The antibody covered a patch of an iron-containing alcohol dehydrogenase from Clostridium butyricum made up of a helical face, a loop and the neighbouring strand, where charged side chains mingled with exposed hydrophobic ones. All effects on binding described here, like the structures themselves, were predicted by computation and not measured.

The target sequence, possibly a single domain of the enzyme: MLQQVEIKKLSNHTKNLGKSIFIVASPNGIKRTQSVIEESFYDTEKKLVFEAFNGECSKKEIDRLRQNLRENVCDIVIGIGGGKIFDTVKAVAYYEGIPVVR

The starting Fv, heavy and light variable domains: VH: EVQLVESGGGLVQPGGSLRLSCAASGYTFTVGDIHWVRQAPGKGLEWIGGIRPKKGETIFSPKFKGRFTISADTSKNTAYLQMNSLRAEDTAVYYCARSLNTGALEYWGQGTLVTVSS VL: DIQMTQSPSSLSASVGDRVTITCRASSSSPSSYYHWYQQKPGKAPKLLIYSATLLQSGVPSRFSGSRSGTDFTLTISSLQPEDFATYYCQQGNHDSKLITFGQGTKVEIK

Backbone model:
């Protein structure tokens, strides 16, 4: 319930930021949150791209996520989960020059 | 739990018409697109079209424009496939399925059989 | 119009085999999405992999998906008796809302 309420507010936090959203979470984090996130954004015209985090905040993981983000032309990064995920998506957002949320 | 139940299938003569229903439950009907997919005996899946129930917006596969229409009644949580001028090659199992932003057809009905024969 | 070309159209394999099915999109765009389905006779299709690589809840971990450009692969790492079925790839497009299925790959007991 608490996690669902925070996720339900994601569409409001991104309302004026971008149109293609890159969402990074652990594999289990995606399974837990995907339906709520998709429902929260359904009425928006925003594209959602989910990508699983491999567990390590490393240069290789950051580069992998940047390439995936570029292939999907995403202009916002959202991290869902713990500190390793957030540190990783902050780095991705920094190198790509785009907003990060979470 | 999300459920989709198709109904309205049956035997119909060539040139006839039939309306299929897709009754939805277990979710907010206006949050999710409903798609119709058919499968002729022994053949693959063929997407017919879909509808966004909140706005009534429809999209069809180019193959199916003209003879088939899709509608939804949000007061009944039901989507419809109206099929006109039916031909033998329209014989198939007709499924409805729900999608969200990723376009994945996560939930499917059991299917309803339409047989078009003289 | 996007075409999804699946190969092979059928294959025979033994329990325990590694099975690979490929799907090629005729074109792609940033708005495109790709999914994999399993269908057993007399049943509705079941979503296995969404967004090319993400495992659907309740699907065994022996299933995986990958993408290289417009080439998409479904892999079953160790085939089980319940995996004999027909598999379909599917493309959707967020902007056009169009959906296209591959023609299917039937996996049979050797």
């Amino acid at each position: 319930m608490l996690q669902q309420v925070e996720i339900k507010k994601l569409s409001n936090h991104t309302k004026n930021l971008g149109k293609s959203i890159f969402i990074v979470a652990s594999p289990n984090g995606i399974k837990r949150t995907q339906s709520v996130i998709e429902e929260s954004f359904y009425d928006t015209e925003k594209k959602l791209v989910f990508e699983a985090f491999n567990g390590e905040c490393s240069k290789k993981e950051i580069d992998r996520l940047r390439q995936n983000l570029r292939e999907n032309v995403c202009d916002i990064v959202i991290g869902i989960g713990g500190g390793k995920i957030f540190d990783t998506v902050k780095a991705v957002a920094y190198y790509e020059g785009i907003p990060v949320v979470r | 739990e999300v459920q989709l139940v198709e109904s309205g299938g049956g035997l119909v003569q060539p040139g006839g018409s039939l309306r299929l229903s897709c009754a939805a439950s277990g979710y907010t009907f206006t949050v999710g697109d409903i798609h119709w997919v058919r499968q002729a005996p022994g053949k693959g899946l063929e997407w017919i079209g879909g509808i966004r129930p909140k706005k009534g917006e429809t999209i069809f596969s180019p193959k199916f424009k003209g003879r088939f229409t899709i509608s939804a009644d949000t007061s009944k949580n039901t989507a419809y496939l109206q099929m006109n001028s039916l031909r033998a090659e329209d014989t198939a199992v007709y499924y409805c399925a729900r999608s969200l932003n990723t376009g994945a057809l996560e939930y499917w009905g059991q299917g309803t059989l339409v047989t078009v024969s003289s | 119009d996007i075409q999804m070309t699946q190969s092979p159209s059928s294959l025979s394999a033994s329990v325990g085999d590694r099975v690979t099915i490929t799907c090629r999109a005729s074109s792609s765009s940033p708005s495109s999405y790709y999914h994999w389905y399993q269908q057993k006779p007399g049943k509705a299709p079941k979503l296995l992999i969404y967004s090319a690589t993400l495992l659907q809840s309740g699907v065994p971990s022996r299933f995986s998906g990958s993408r290289s450009g417009t080439d998409f692969t479904l892999t079953i790492s160790s085939l089980q008796p319940e995996d004999f079925a027909t598999y379909y790839c599917q493309q959707g497009n967020h902007d056009s809302k169009l959906i296209t299925f591959g023609q299917g790959t039937k996996v049979e007991i050797k």

Numbering is sequential along each chain, not by an antibody scheme. Binder residues are always marked heavy or light, and unmarked residues are the target's. At the outset, heavy CDR-H1 and CDR-H2 gathered around the loop carrying Y42, D43 and E45, while CDR-H3 reached from E38 and E39 on the helix to L48 and F50 on the strand. The light chain met I30, Q34, K47, F50 and V73. Each step was compared with the parent, the best design up to that point.

## Step 1: heavy N101V + light H94F

Heavy N101, in CDR-H3, lay against L48 and hydrogen-bonded to the K46 main chain, while its own backbone bonded to E38. Light H94, in CDR-L3, rested on K47 and bonded to the E45 backbone. With heavy N101V + light H94F, computed binding went up sharply, and the pair became the parent.

Heavy V101 kept the backbone bond and nestled among E38, F41 and L48, whereas light F94 found no stable partner. A nonpolar side chain probably suited that largely hydrophobic niche better than an amide, though the two mutations were not tested apart.

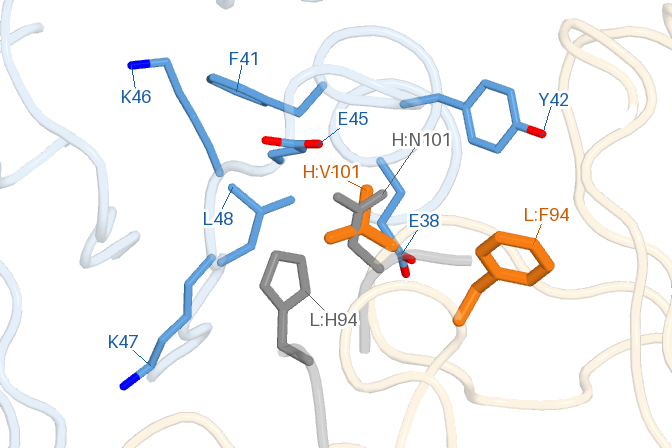
Heavy N101V + light H94F near target E38, F41, K47 and L48, with old side chains in gray, new ones in orange and target residues in blue. Only one of the repeated predictions is pictured each time, with dashes for its possible hydrogen bonds; the text counts only contacts that most of the models share.

## Step 2: light S31F

Light S31, in CDR-L1, sat against K47. Light S31F left computed binding essentially unchanged, and the parent stayed. The ring only grazed the lysine, so its extra hydrophobic surface apparently had little to bury itself against.

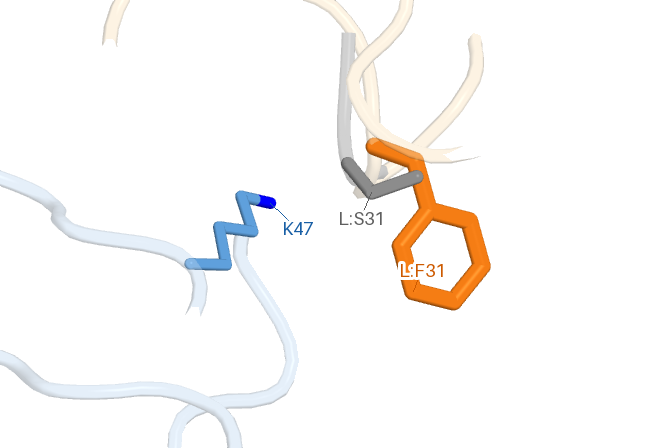
Light S31F beside target K47.

## Step 3: heavy T102V

In the parent, heavy T102 of CDR-H3 held E38 through a backbone hydrogen bond. Computed binding went up with heavy T102V, which was carried forward.

The valine preserved that bond and added packing against E38 and F50. Valine has nearly the shape of threonine, with a methyl replacing the hydroxyl, and that likely suited the phenyl ring and the aliphatic stem of the glutamate. Nearby, heavy R52 regained its links to Y42 and E45, and heavy R98 its salt bridge to E39, while some contacts with D43 were lost.

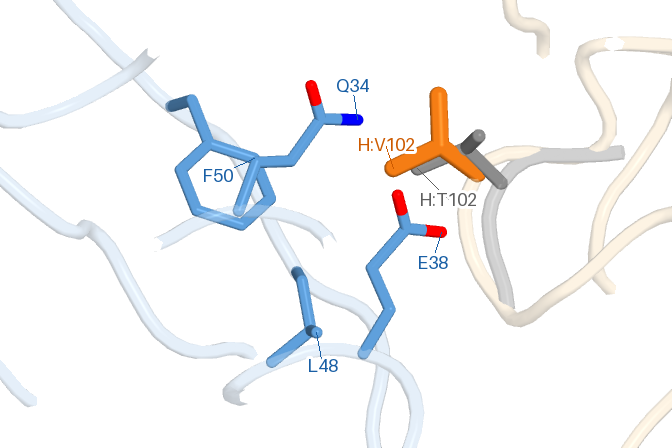
Heavy T102V with target Q34, E38, L48 and F50.

## Step 4: heavy G32R + light S31I

Heavy G32, in CDR-H1, made a backbone hydrogen bond to Y42, and light S31 now only brushed K47. Heavy G32R + light S31I sent computed binding far down and was discarded.

Heavy R32 bonded to S35 instead of Y42, and heavy V31, D33 and R52 each lost a contact with the tyrosine. Light I31 remained marginal to K47. The arginine seemed the likelier cause, its bulk perhaps prising the loop off Y42, but this step did not isolate it.

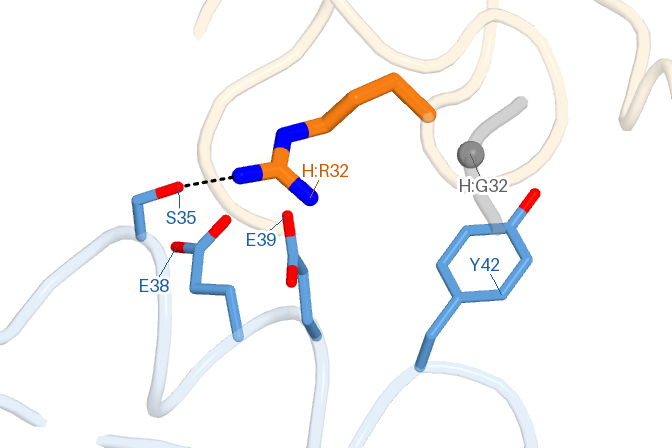
Heavy G32R with target S35, E38, E39 and Y42.

## Step 5: heavy D33M

Heavy D33, the next residue in CDR-H1, both packed against Y42 and hydrogen-bonded to it. On introducing heavy D33M, computed binding went down steeply, so the aspartate was retained.

The methionine scarcely reached Y42, and the salt bridge from heavy R52 to E45 disappeared. A short carboxylate is a good acceptor for a tyrosine hydroxyl, and a long, flexible thioether was presumably a poor substitute.

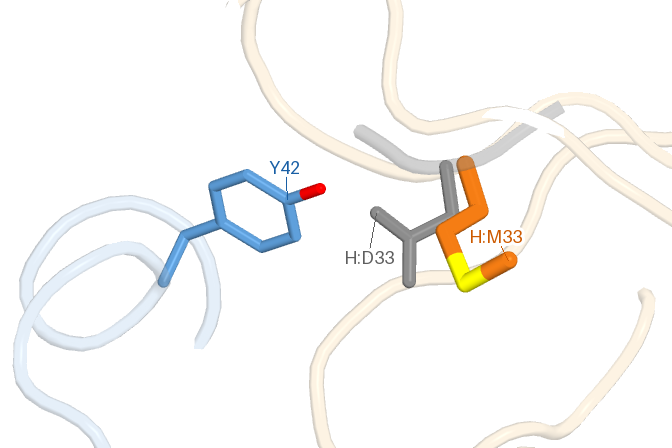
Heavy D33M beside target Y42.

## Step 6: heavy V101L

Heavy V101 occupied the niche between E38, F41 and L48, with its backbone bonded to E38. Heavy V101L brought computed binding down and was not kept.

The leucine still made the backbone bond and touched F41 and L48, but traded packing on E38 for packing on Y42. Hydrophobicity alone was evidently not enough, and the shorter, beta-branched valine probably fitted the space more closely.

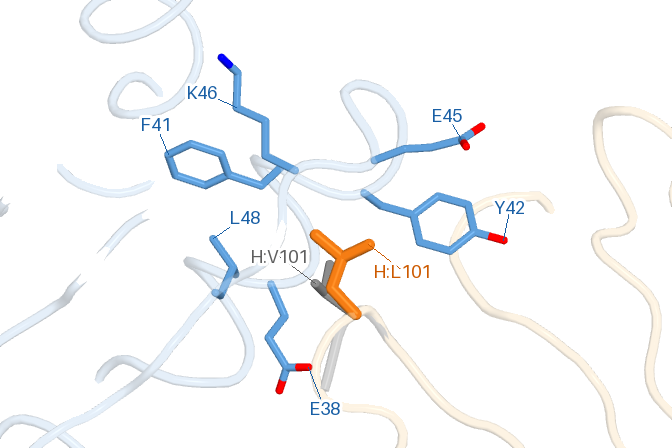
Heavy V101L among target E38, F41, Y42 and L48.

## Step 7: light S96T

Light S96, in CDR-L3, had no lasting contact with the target. Computed binding held level with light S96T, leaving the parent in place. The threonine made no lasting contact either, as might be expected of a conservative change away from the binding surface.

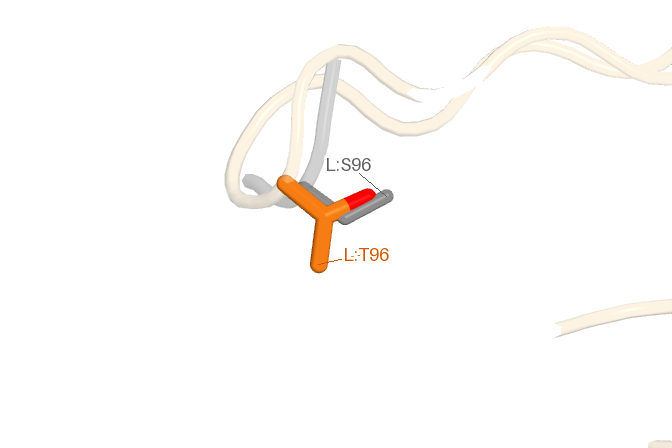
Light S96T, with no target residue close enough to be drawn.

## Step 8: light Y50F

Light Y50, a framework residue just before CDR-L2, leaned on Q34. With light Y50F, computed binding went down a long way, and the mutation was rejected.

The complex could no longer be modelled reliably, so there were no new contacts to interpret. Only a hydroxyl had been removed. A wholly nonpolar ring may have been unwelcome beside the glutamine, but the contacts did not explain so large a loss.

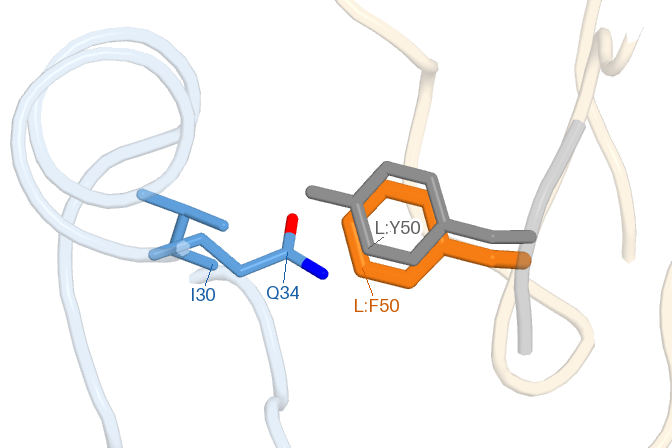
Light Y50F near target I30 and Q34.

## Step 9: heavy G32S + heavy V102N

Heavy G32 bonded through its backbone to Y42, and heavy V102 did likewise to E38 while packing on E38 and F50. Heavy G32S + heavy V102N drove computed binding down heavily, and the parent stood.

No trustworthy arrangement of the complex emerged. An amide beside F50 could have spoiled the nonpolar packing, and serine could have crowded CDR-H1, but this step alone could not apportion the loss.

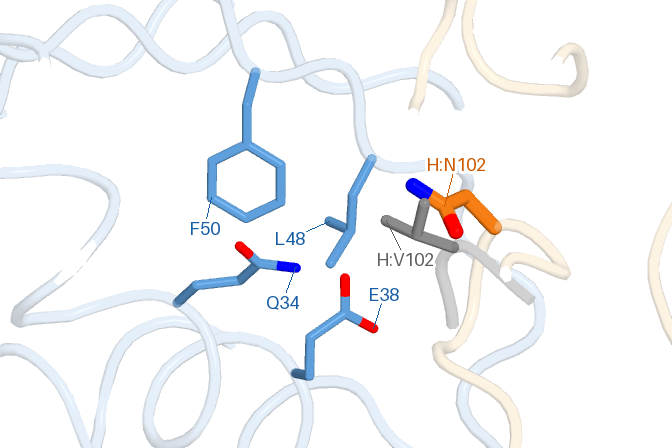
Heavy V102N with target Q34, E38, L48 and F50.

## Step 10: heavy R52S + light L54Y

Heavy R52, in CDR-H2, packed on Y42, hydrogen-bonded to it and formed a salt bridge with E45. Light L54, in CDR-L2, covered I30 and F50. Computed binding went down for heavy R52S + light L54Y, and neither was adopted.

Heavy S52 kept only a hydrogen bond to Y42, though heavy K54 and K55 picked up salt bridges to D43 and E45. Light Y54 retained the leucine's packing and added bonds to the backbone of F50 and A52. Losing a long, positive side chain beside the acidic loop may have outweighed those gains, although a cost from the tyrosine could not be excluded.

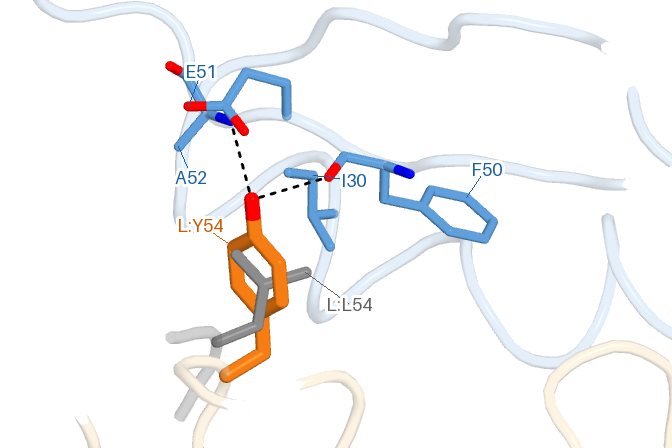
Light L54Y with target I30, F50, E51 and A52.

## Step 11: heavy G32S

Heavy G32S was now made alone, at the glycine whose backbone bonded to Y42. Computed binding went down, and glycine stayed.

Heavy S32 kept the backbone bond, but heavy R52 lost its hydrogen bond to Y42, and heavy R98 and L100 let go of E39. Even a small side chain seemed to disturb the surrounding loops, consistent with the arginine result. The loss was milder than in step 9, suggesting that heavy V102N had added a penalty of its own.

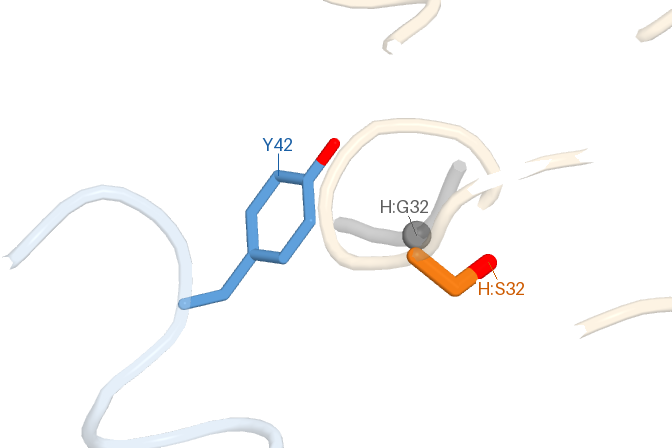
Heavy G32S beside target Y42.

## Step 12: heavy R52K + heavy G103I

Heavy R52 engaged Y42 and E45, while heavy G103, in CDR-H3, had no persistent target contact. Heavy R52K + heavy G103I took computed binding up and gave a new parent.

Heavy K52 left the arginine's partners for a salt bridge with D43. Heavy I103 did not settle on the target, though light Y33 gained packing on L48. Unlike serine, lysine preserved a positive charge facing the acidic loop, and the isoleucine may have steadied CDR-H3. Either could have supplied the gain.

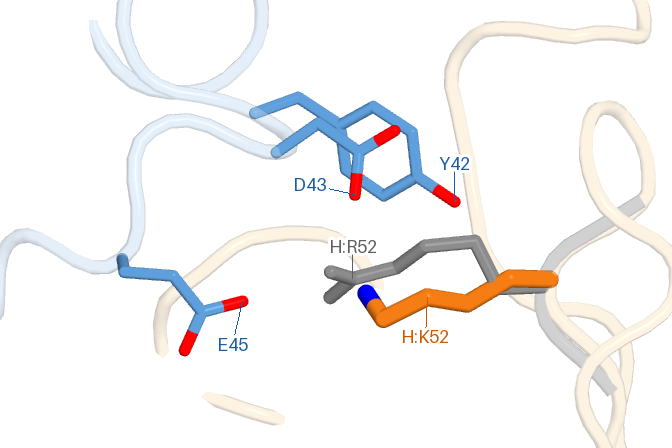
Heavy R52K with target Y42, D43 and E45.

## Step 13: light Y50T

In this parent, light Y50 both packed on Q34 and hydrogen-bonded to it. Computed binding went up when light Y50T was introduced, and it was kept.

The threonine hardly touched Q34, so neither the ring nor its hydrogen bond appeared essential. Tyrosine and threonine share a hydroxyl that phenylalanine lacks, so polarity may matter here, and less bulk may have eased the fit. The contacts themselves did not account for the gain.

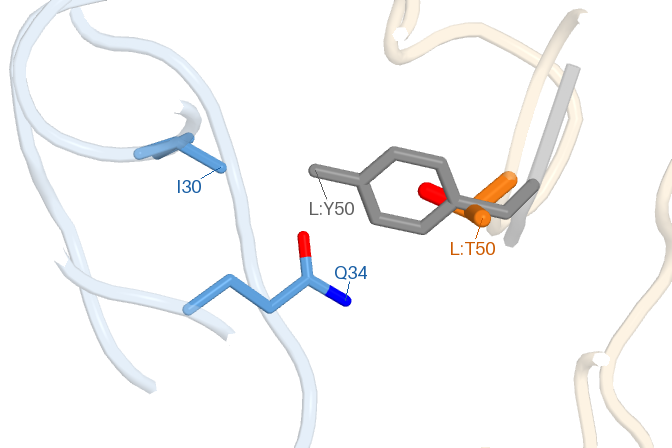
Light Y50T near target I30 and Q34.

## Step 14: heavy E106Q

Heavy E106, in CDR-H3, made only glancing contact with S35. Heavy E106Q made no appreciable difference to computed binding and was set aside. The glutamine did hydrogen-bond to S35, but such a bond at the rim probably did little more than replace one to water.

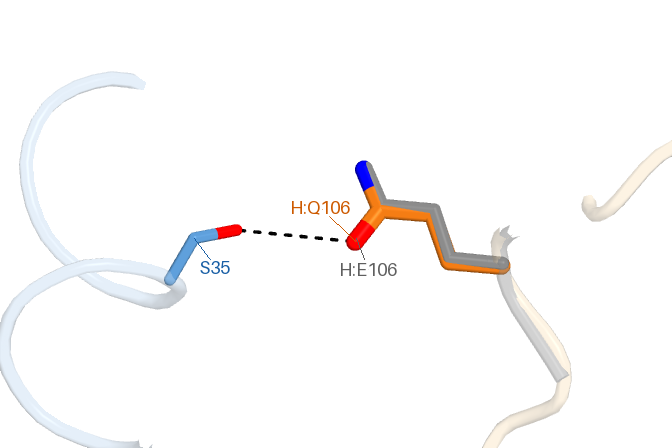
Heavy E106Q beside target S35.

## Step 15: light S31D + light S96T

Light S31 just skimmed K47, and light S96 remained clear of the target. Computed binding was about the same with light S31D + light S96T, so the parent was unchanged.

Light D31 formed a salt bridge with K47, and light T96 again found no partner. Pairing with a mobile, solvated lysine likely gained about as much as it cost in shed water.

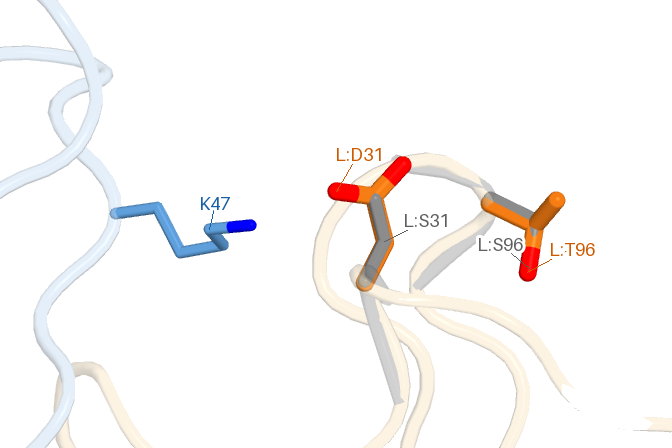
Light S31D + light S96T, with target K47.

## The resulting design

The best design came from step 13. It carried heavy R52K + N101V + T102V + G103I and light Y50T + H94F. Its computed binding was far above that of the starting Fv, and its interface was modelled with confidence. In that model, light F94 lay against E45, K46 and K47.

Its sequence: VH: EVQLVESGGGLVQPGGSLRLSCAASGYTFTVGDIHWVRQAPGKGLEWIGGIKPKKGETIFSPKFKGRFTISADTSKNTAYLQMNSLRAEDTAVYYCARSLVVIALEYWGQGTLVTVSS VL: DIQMTQSPSSLSASVGDRVTITCRASSSSPSSYYHWYQQKPGKAPKLLITSATLLQSGVPSRFSGSRSGTDFTLTISSLQPEDFATYYCQQGNFDSKLITFGQGTKVEIK

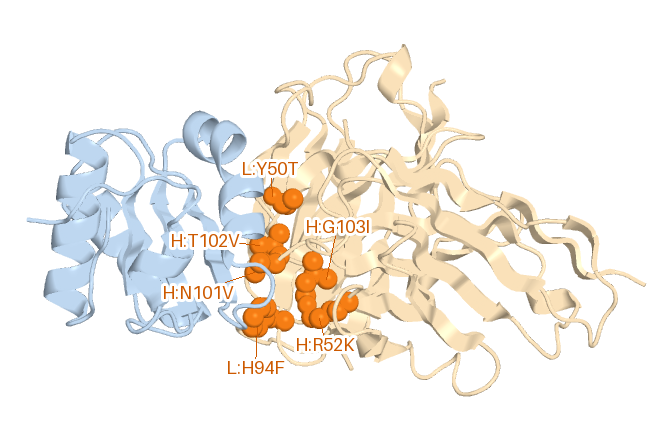
The whole final complex, with the target pale blue, the binder pale orange and side chains that differ from the start as orange spheres.

## What this target wants

The predictions favored compact, nonpolar side chains at the tip of CDR-H3: valine at heavy 101 against F41 and L48, and valine at heavy 102 against F50, both with backbone bonds to E38. Around Y42 they favored glycine at heavy 32 and aspartate at heavy 33. Positive residues faced the acidic groups, with heavy K52 on D43 and heavy R98 on E39, although the lysine was only tested in a pair. Light L54 covered I30 and F50, and light 50 did best with a small, polar threonine.

They disfavored adding a side chain at heavy 32, methionine at heavy 33, leucine at heavy 101 and phenylalanine at light 50. Less certainly, they argued against asparagine at heavy 102 and serine at heavy 52. Extra polar contacts at the rim, to S35 or K47, brought no predicted benefit.